# Side-chain replacements in a minibinder against a thioredoxin family protein

The target is a thioredoxin family protein from Burkholderiales.

Target sequence: MQVVCLCAEWCGTCRDWRPVIDALARAHPQVRWRWLDIEDEADLLGDLDVETLPTLLVGRGDRVLFFGSVLPKAELVKRLVESLATQEHAAAVDGDVAALWQRLR

Starting binder sequence: GPLPPLSPREAERVEARRPEAEARMAKARALLPGEKRRSFEEVIAGGEEPESEYSDEYEFLQLFDALVGHPEFDMQFIVNLILDIIDLIRLAA

The predicted pose of the binder on its target:
């Protein structure tokens, strides 16, 4: 399972978010974590418009499990990630999100 | 203390999305069994109280616990629904 954090340097909330994600990554070594700067990685995003930050993209294999905004709180994200680790169903997502996941997997 | 109010721009977004938010809430109410539905409604009502001590994190966790484990709800639906509820509470503040 891979957790991709979509953020930007100009986003103040993302600055507070980075140490939360780093701590979660250390606590969950079986999960692959990626920080994706939407300005630096615009080519990967393609036509995808990320309207709010921070945004999480979580997938396993060919399946997207989650794409959406989150509250930048450690306990909320911890519970979300742990629940997604056992989720079998793919999330219904736009084609642009599915395409981004295929480029990141 | 009560949840902080939305900025004018945030309020416009939340109001524009109200029909979708209400549809997700209606789906949850229709599918939750009686005890979990009551718990779900009690958490929302507690967050709406003017003297509420609820934070957005507390509200999220309580709603999450009421919704998790239901076979019709994936994490995408649960998180979207909770954020909708929190936003609607903030809009009304």
């Amino acid at each position: 399972m891979q957790v991709v954090c979509l953020c930007a340097e100009w986003c103040g909330t993302c600055r507070d978010w980075r140490p939360v994600i780093d701590a979660l990554a250390r606590a969950h070594p079986q999960v692959r974590w990626r920080w994706l700067d939407i300005e630096d990685e615009a080519d990967l995003l393609g036509d995808l418009d990320v309207e709010t930050l921070p945004t999480l993209l979580v997938g396993r294999g060919d399946r997207v499990l989650f794409f959406g905004s989150v509250l930048p709180k450690a306990e909320l994200v911890k519970r979300l990630v742990e629940s997604l680790a056992t989720q079998e169903h793919a999330a219904a997502v736009d084609g642009d999100v599915a395409a981004l996941w295929q480029r990141l997997r | 203390g009560p949840l902080p109010p939305l900025s004018p721009r945030e309020a416009e977004r939340v109001e524009a999305r109200r029909p979708e938010a209400e549809a997700r809430m209606a789906k949850a109410r229709a599918l939750l069994p009686g005890e979990k539905r009551r718990s779900f409604e009690e958490v929302i009502a507690g967050g709406e109280e003017p003297e509420s001590e609820y934070s957005d994190e507390y509200e999220f966790l309580q709603l999450f616990d009421a919704l998790v484990g239901h076979p019709e709800f994936d994490m995408q639906f649960i998180v979207n629904l909770i954020l909708d509820i929190i936003d609607l509470i903030r809009l009304a503040a």

All structures, and all gains or losses in binding, are computed rather than measured.

## L61E and A66V

Both replacements lie in binder helix 3, where Leu61 rests against target Glu75, Leu76 and Arg79, and Ala66 makes no lasting contact. Predicted affinity rises, and this mutant becomes the baseline. Glu61 touches only target Leu76, while Val66 stays off the interface, so the contacts do not explain the gain.

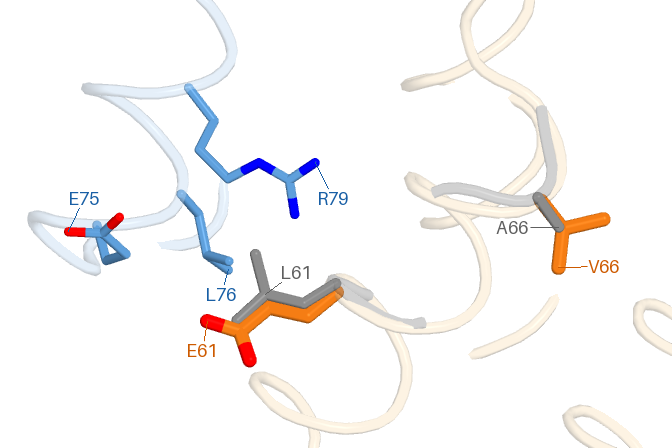
L61E and A66V with target Glu75, Leu76 and Arg79; old side chains are gray, new ones orange and target residues blue. In every panel, a dashed line is a polar contact in that particular model; the text goes by what most predictions agree on, which may be fewer bonds.

## A28V and F60H

Binder Ala28, in helix 1, has no stable target partner, whereas Phe60, in helix 3, lies against target Leu71 and Leu76. Predicted affinity falls, and the baseline stands. His60 meets both leucines, but binder Asp56 loses target Leu71 and binder Glu57 loses target Leu76. These losses may outweigh a new hydrogen bond from binder Asp74 to target His89.

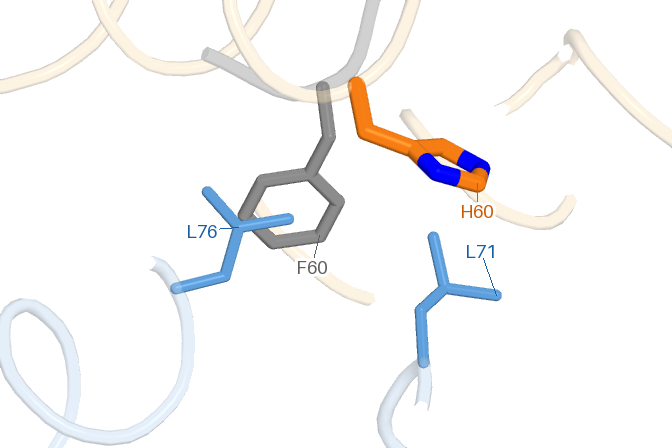
F60H with target Leu71 and Leu76.

## E59I and F60H

This mutant again replaces Phe60, the partner of target Leu71 and Leu76, now with its noncontacting neighbor Glu59. Predicted affinity rises sharply, and both replacements join the baseline. His60 keeps the leucine contacts, Ile59 makes none, and binder Val79 regains a starting contact with target Leu80. Since F60H also appears in the previous mutant, its accompanying replacement evidently matters, perhaps by affecting how the helices settle.

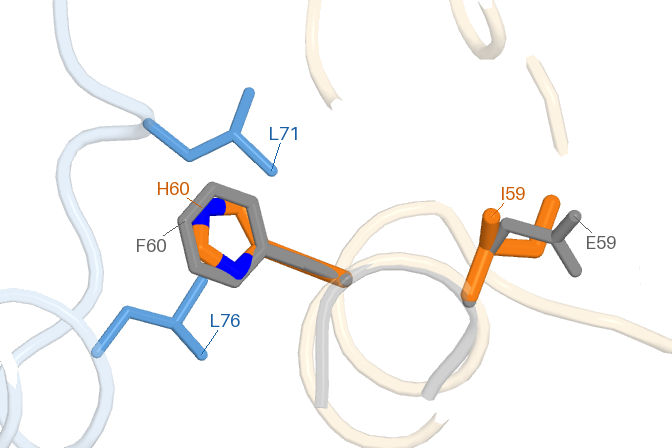
F60H and E59I with target Leu71 and Leu76.

## E61M and D65F

In helix 3, Glu61 touches target Leu76 and Asp65 forms a salt bridge with target Arg79. Making both hydrophobic brings a large fall in predicted affinity. Met61 reaches target Leu71 and Leu76, and Phe65 meets target Glu75, but the bridge disappears and binder Met75, Gln76 and Val79 lose contacts. Extra nonpolar surface apparently cannot compensate.

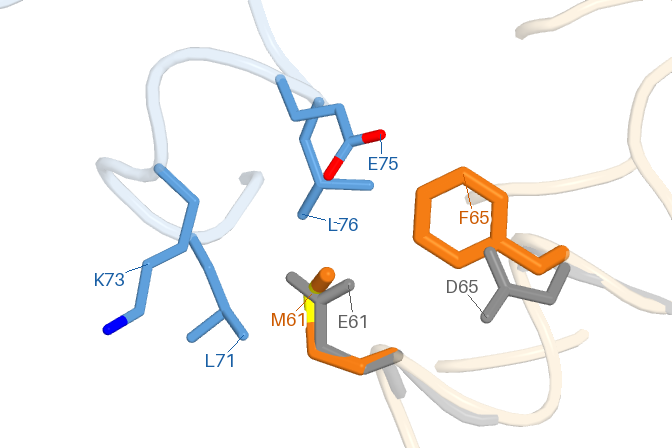
E61M and D65F with target Leu71, Lys73, Glu75 and Leu76, the old binder superimposed on the new pose.

## E61L and D65Y

The same binder residues, partners of target Leu76 and Arg79, become leucine and tyrosine. Again predicted affinity falls steeply. Leu61 contacts both target residues, and Tyr65 hydrogen-bonds to Arg79, while helix 4 loses packing against target Phe67 and Leu80. A neutral hydroxyl may be a poor substitute for a carboxylate beside arginine.

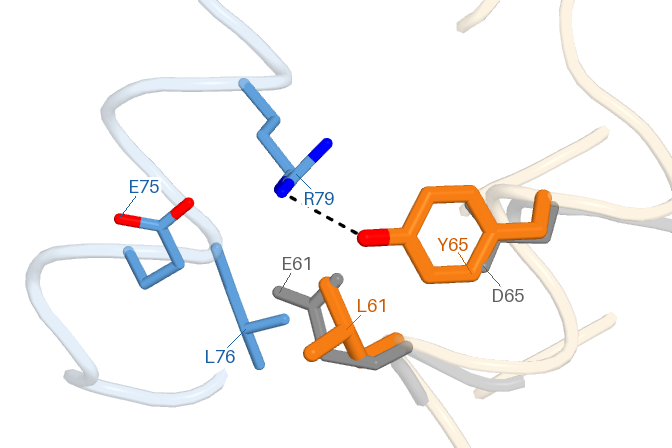
E61L and D65Y with target Glu75, Leu76 and Arg79.

## H60Y and N80S

Binder His60 sits against target Leu71 and Leu76; Asn80, in helix 4, has no persistent contact. The mutant's predicted affinity falls. Tyr60 retains both leucines, Ser80 remains unengaged, and binder Gln76 adds contacts with target Ala91 and the Ala92 backbone. Nothing here clearly accounts for the decline.

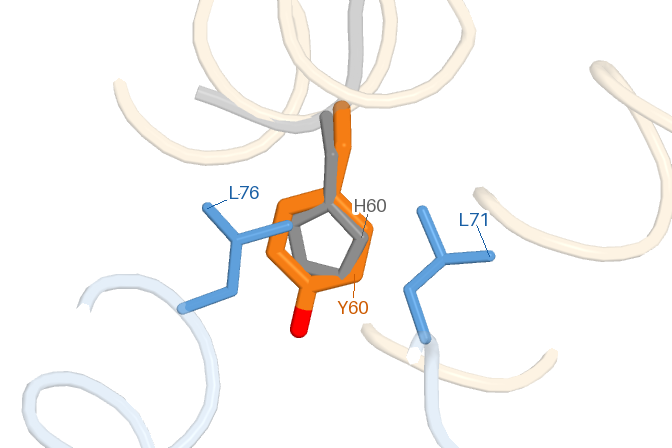
H60Y with target Leu71 and Leu76.

## E61K and F64H

Glu61 and Phe64 of helix 3 lean on target Leu76 and Arg79, respectively. With lysine and histidine there, predicted affinity falls far below the baseline. His64 keeps the Arg79 contact and adds a hydrogen bond, but Lys61 leaves Leu76 and only grazes Arg79. A positive charge probably sits poorly near target Lys73 and Arg79.

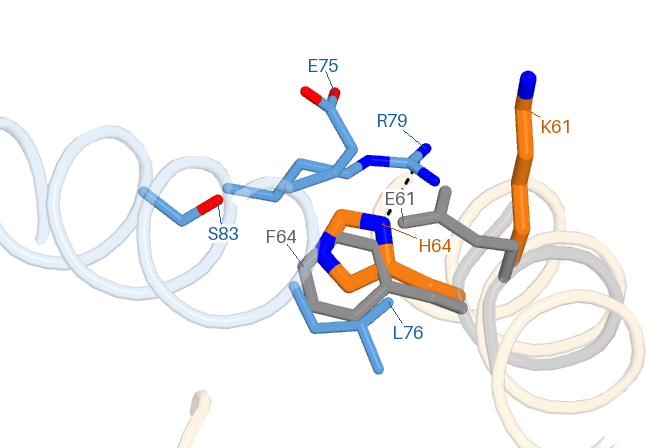
F64H and E61K with target Glu75, Leu76, Arg79 and Ser83.

## E57D and D74S

Glu57, in helix 3, spans target Lys73 and Leu76, while binder loop residue Asp74 brushes target Gln87, His89, Ala90 and Ala91. A steep fall in predicted affinity follows. Asp57 retains only Lys73, and Ser74 faintly contacts Gln87. Aspartate may be too short to reach Leu76, although the loop replacement could also contribute.

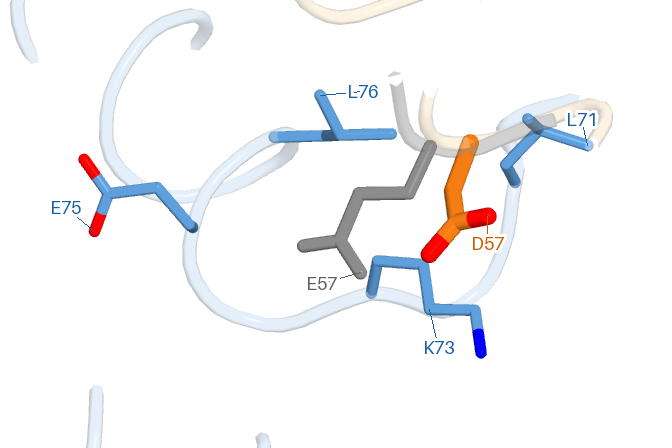
E57D with target Leu71, Lys73, Glu75 and Leu76.

## D56V and F64Q

In helix 3, Asp56 contacts target Leu71 and Phe64 contacts target Arg79. Predicted affinity falls heavily. Val56 preserves its contact, but Gln64 merely skims target Arg79, Leu80 and Ser83, and binder Val79 parts from Leu80. The likely cost is the broad aromatic surface against the arginine.

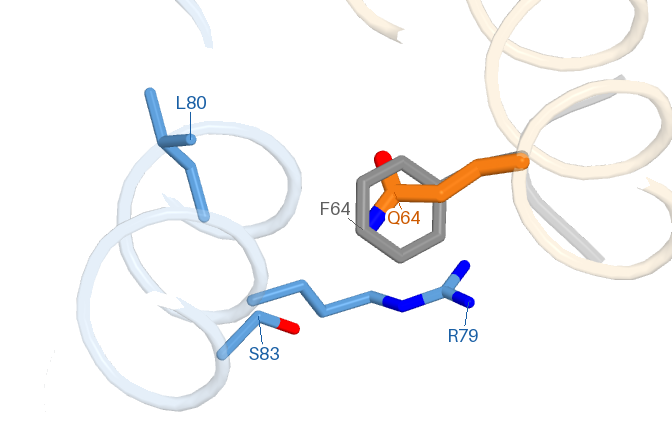
F64Q with target Arg79, Leu80 and Ser83.

## D65E and Q76V

Binder Asp65 pairs with target Arg79. Gln76, in helix 4, lies against target Phe66 and Phe67 and hydrogen-bonds to the Phe67 backbone. On replacing both, predicted affinity falls sharply. The pose shifts: Glu65 has no stable partner, Val76 meets target Leu84, and binder Asp56 and Glu57 lose their contacts. Valine's side chain cannot hydrogen-bond, which may release the binder from the target strand.

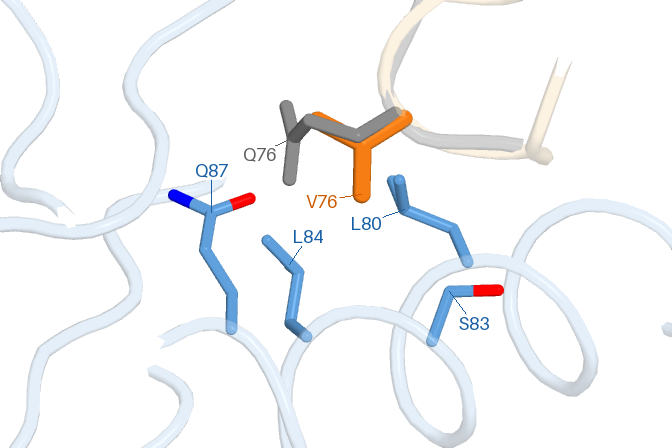
Q76V with target Leu80, Ser83, Leu84 and Gln87, the old binder superimposed on the new pose.

## E57Q and D65E

This mutant neutralizes Glu57, which touches target Lys73 and Leu76, and lengthens Asp65, the partner of target Arg79. Predicted affinity falls. Glu65 keeps the salt bridge this time, but Gln57 holds only Lys73, binder Glu61 also leaves Leu76, and helix 4 sheds contacts. The bridge alone thus seems insufficient to preserve the fit.

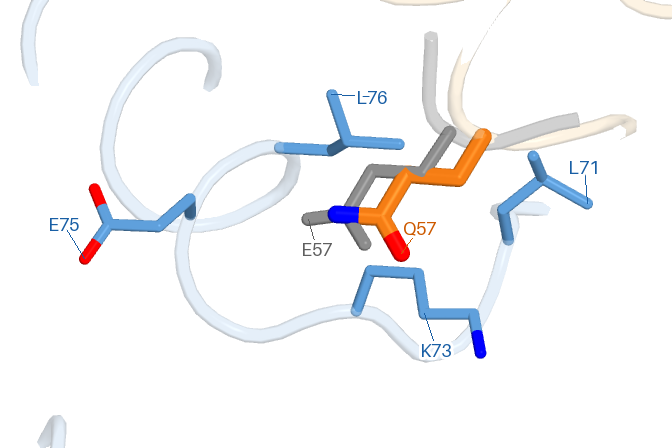
E57Q with target Leu71, Lys73, Glu75 and Leu76.

## R13E and H60Y

Arg13, in binder helix 1, touches target Thr52, and His60 touches target Leu71 and Leu76. The fall in predicted affinity is large. Tyr60 again keeps both leucines, whereas Glu13 loses Thr52. The milder result of H60Y with N80S suggests that the charge reversal is costly, possibly because target Glu51 adjoins Thr52.

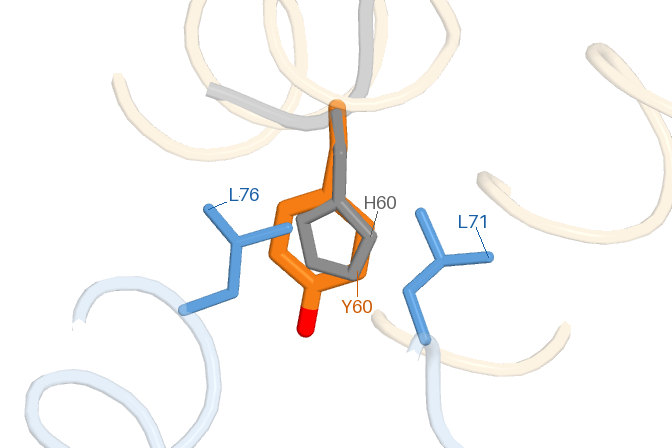
H60Y with target Leu71 and Leu76.

## E57F and Q76L

Hydrophobic residues replace Glu57, beside target Lys73 and Leu76, and Gln76, beside target Phe66 and Phe67. Predicted affinity falls drastically. The binder cannot be placed reliably, so new contacts are unknown. Losing both a charge near Lys73 and the hydrogen bond to Phe67 is a plausible cause.

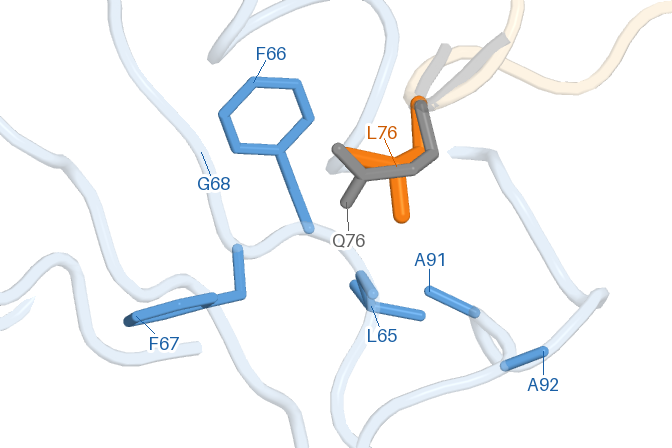
Q76L with target Leu65, Phe66, Phe67, Gly68, Ala91 and Ala92, the mutant superimposed on the baseline pose.

## E61F and F64D

Binder Glu61 lies on target Leu76, and Phe64 on target Arg79. When their acidic and aromatic characters are exchanged, predicted affinity falls steeply. No dependable pose emerges, hinting that ring and charge are not interchangeable along helix 3.

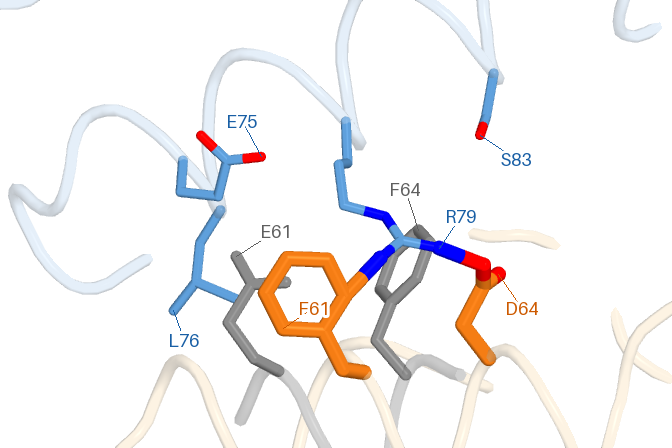
E61F and F64D with target Glu75, Leu76, Arg79 and Ser83.

## H60F and Q76L

His60, against target Leu71 and Leu76, reverts to phenylalanine, while Gln76, against target Phe66 and Phe67, becomes leucine. This mutant falls far short of the baseline in predicted affinity. Phe60 contacts the same leucines. Binder Leu76 touches target Phe66 and Ala91 but lacks the hydrogen bond to Phe67, probably the more important change.

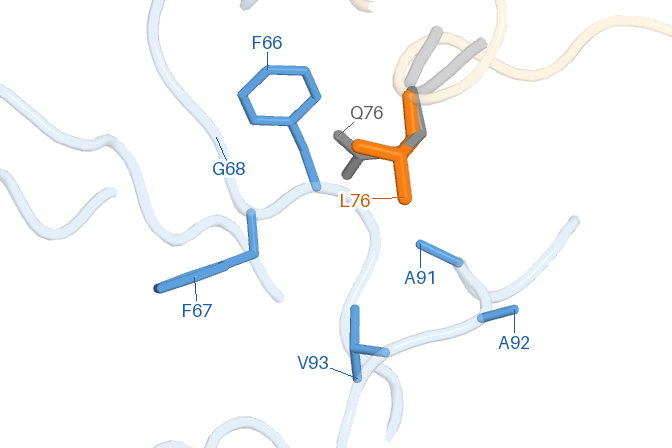
Q76L with target Phe66, Phe67, Gly68, Ala91, Ala92 and Val93.

## M75L and Q76I

In helix 4, Met75 nestles against target Leu80, Ser83 and Leu84 and makes a backbone hydrogen bond to target Gln87; Gln76 engages target Phe66 and Phe67. Predicted affinity falls greatly. The modelled complex is too uncertain to read, but branched aliphatic side chains may lack methionine's reach as well as glutamine's hydrogen bonding.

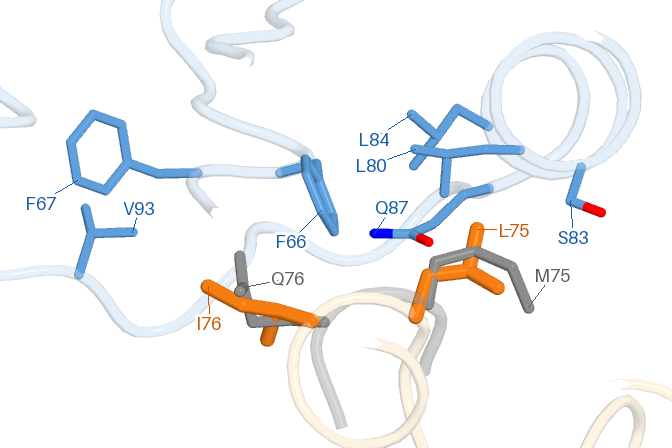
M75L and Q76I with target Phe66, Phe67, Leu80, Ser83, Leu84, Gln87 and Val93.

## F64R and L83R

Arginines replace Phe64, which contacts target Arg79, and Leu83 of helix 4, which contacts target Ser69 and Leu71. The result is a large fall in predicted affinity, with no trustworthy pose. Repulsion from Arg79 and a charge beside nonpolar Leu71 are both possible reasons.

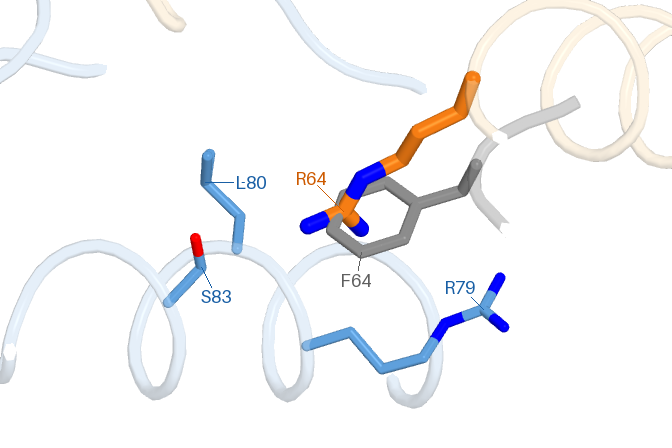
F64R with target Arg79, Leu80 and Ser83.

## The design with E59I, F60H, L61E and A66V

The best design carries these four replacements, and its predicted affinity is far above that of the starting binder.

Final sequence: GPLPPLSPREAERVEARRPEAEARMAKARALLPGEKRRSFEEVIAGGEEPESEYSDEYIHEQLFDVLVGHPEFDMQFIVNLILDIIDLIRLAA

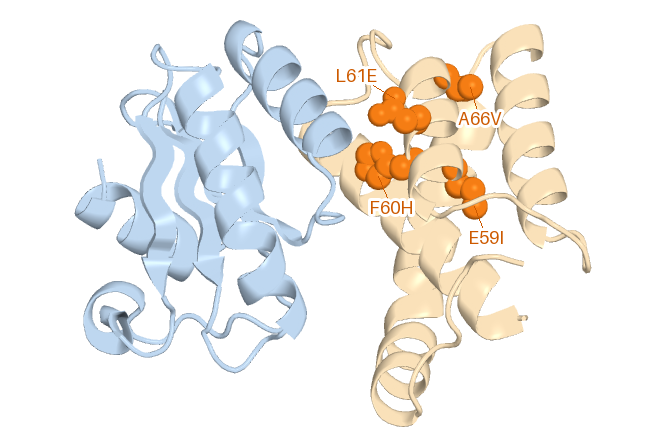
The whole final complex, with the target pale blue, the binder pale orange and side chains that differ from the start as orange spheres.

The predictions favor an interface carried by binder helices 3 and 4, though paired replacements leave individual roles inferred. In helix 3, they favor Asp56 and His60 against target Leu71, a full-length glutamate at 57 reaching target Lys73 and Leu76, and Glu61 beside that leucine. Target Arg79 appears best served by the binder's aromatic Phe64 and acidic Asp65. Binder Ile59 and Val66 accompany gains without steady target contact.

In helix 4, the predictions favor the Gln76 amide bonded to the target Phe67 backbone, with nonpolar Met75, Val79 and Leu83 covering target Phe66, Leu71, Leu80 and Leu84. They also favor keeping binder Arg13 by target Thr52. They disfavor binders with aliphatic residues at 76, aromatic residues at 65, polar residues at 64, glutamate at 13, or positive charges at 61, 64 or 83.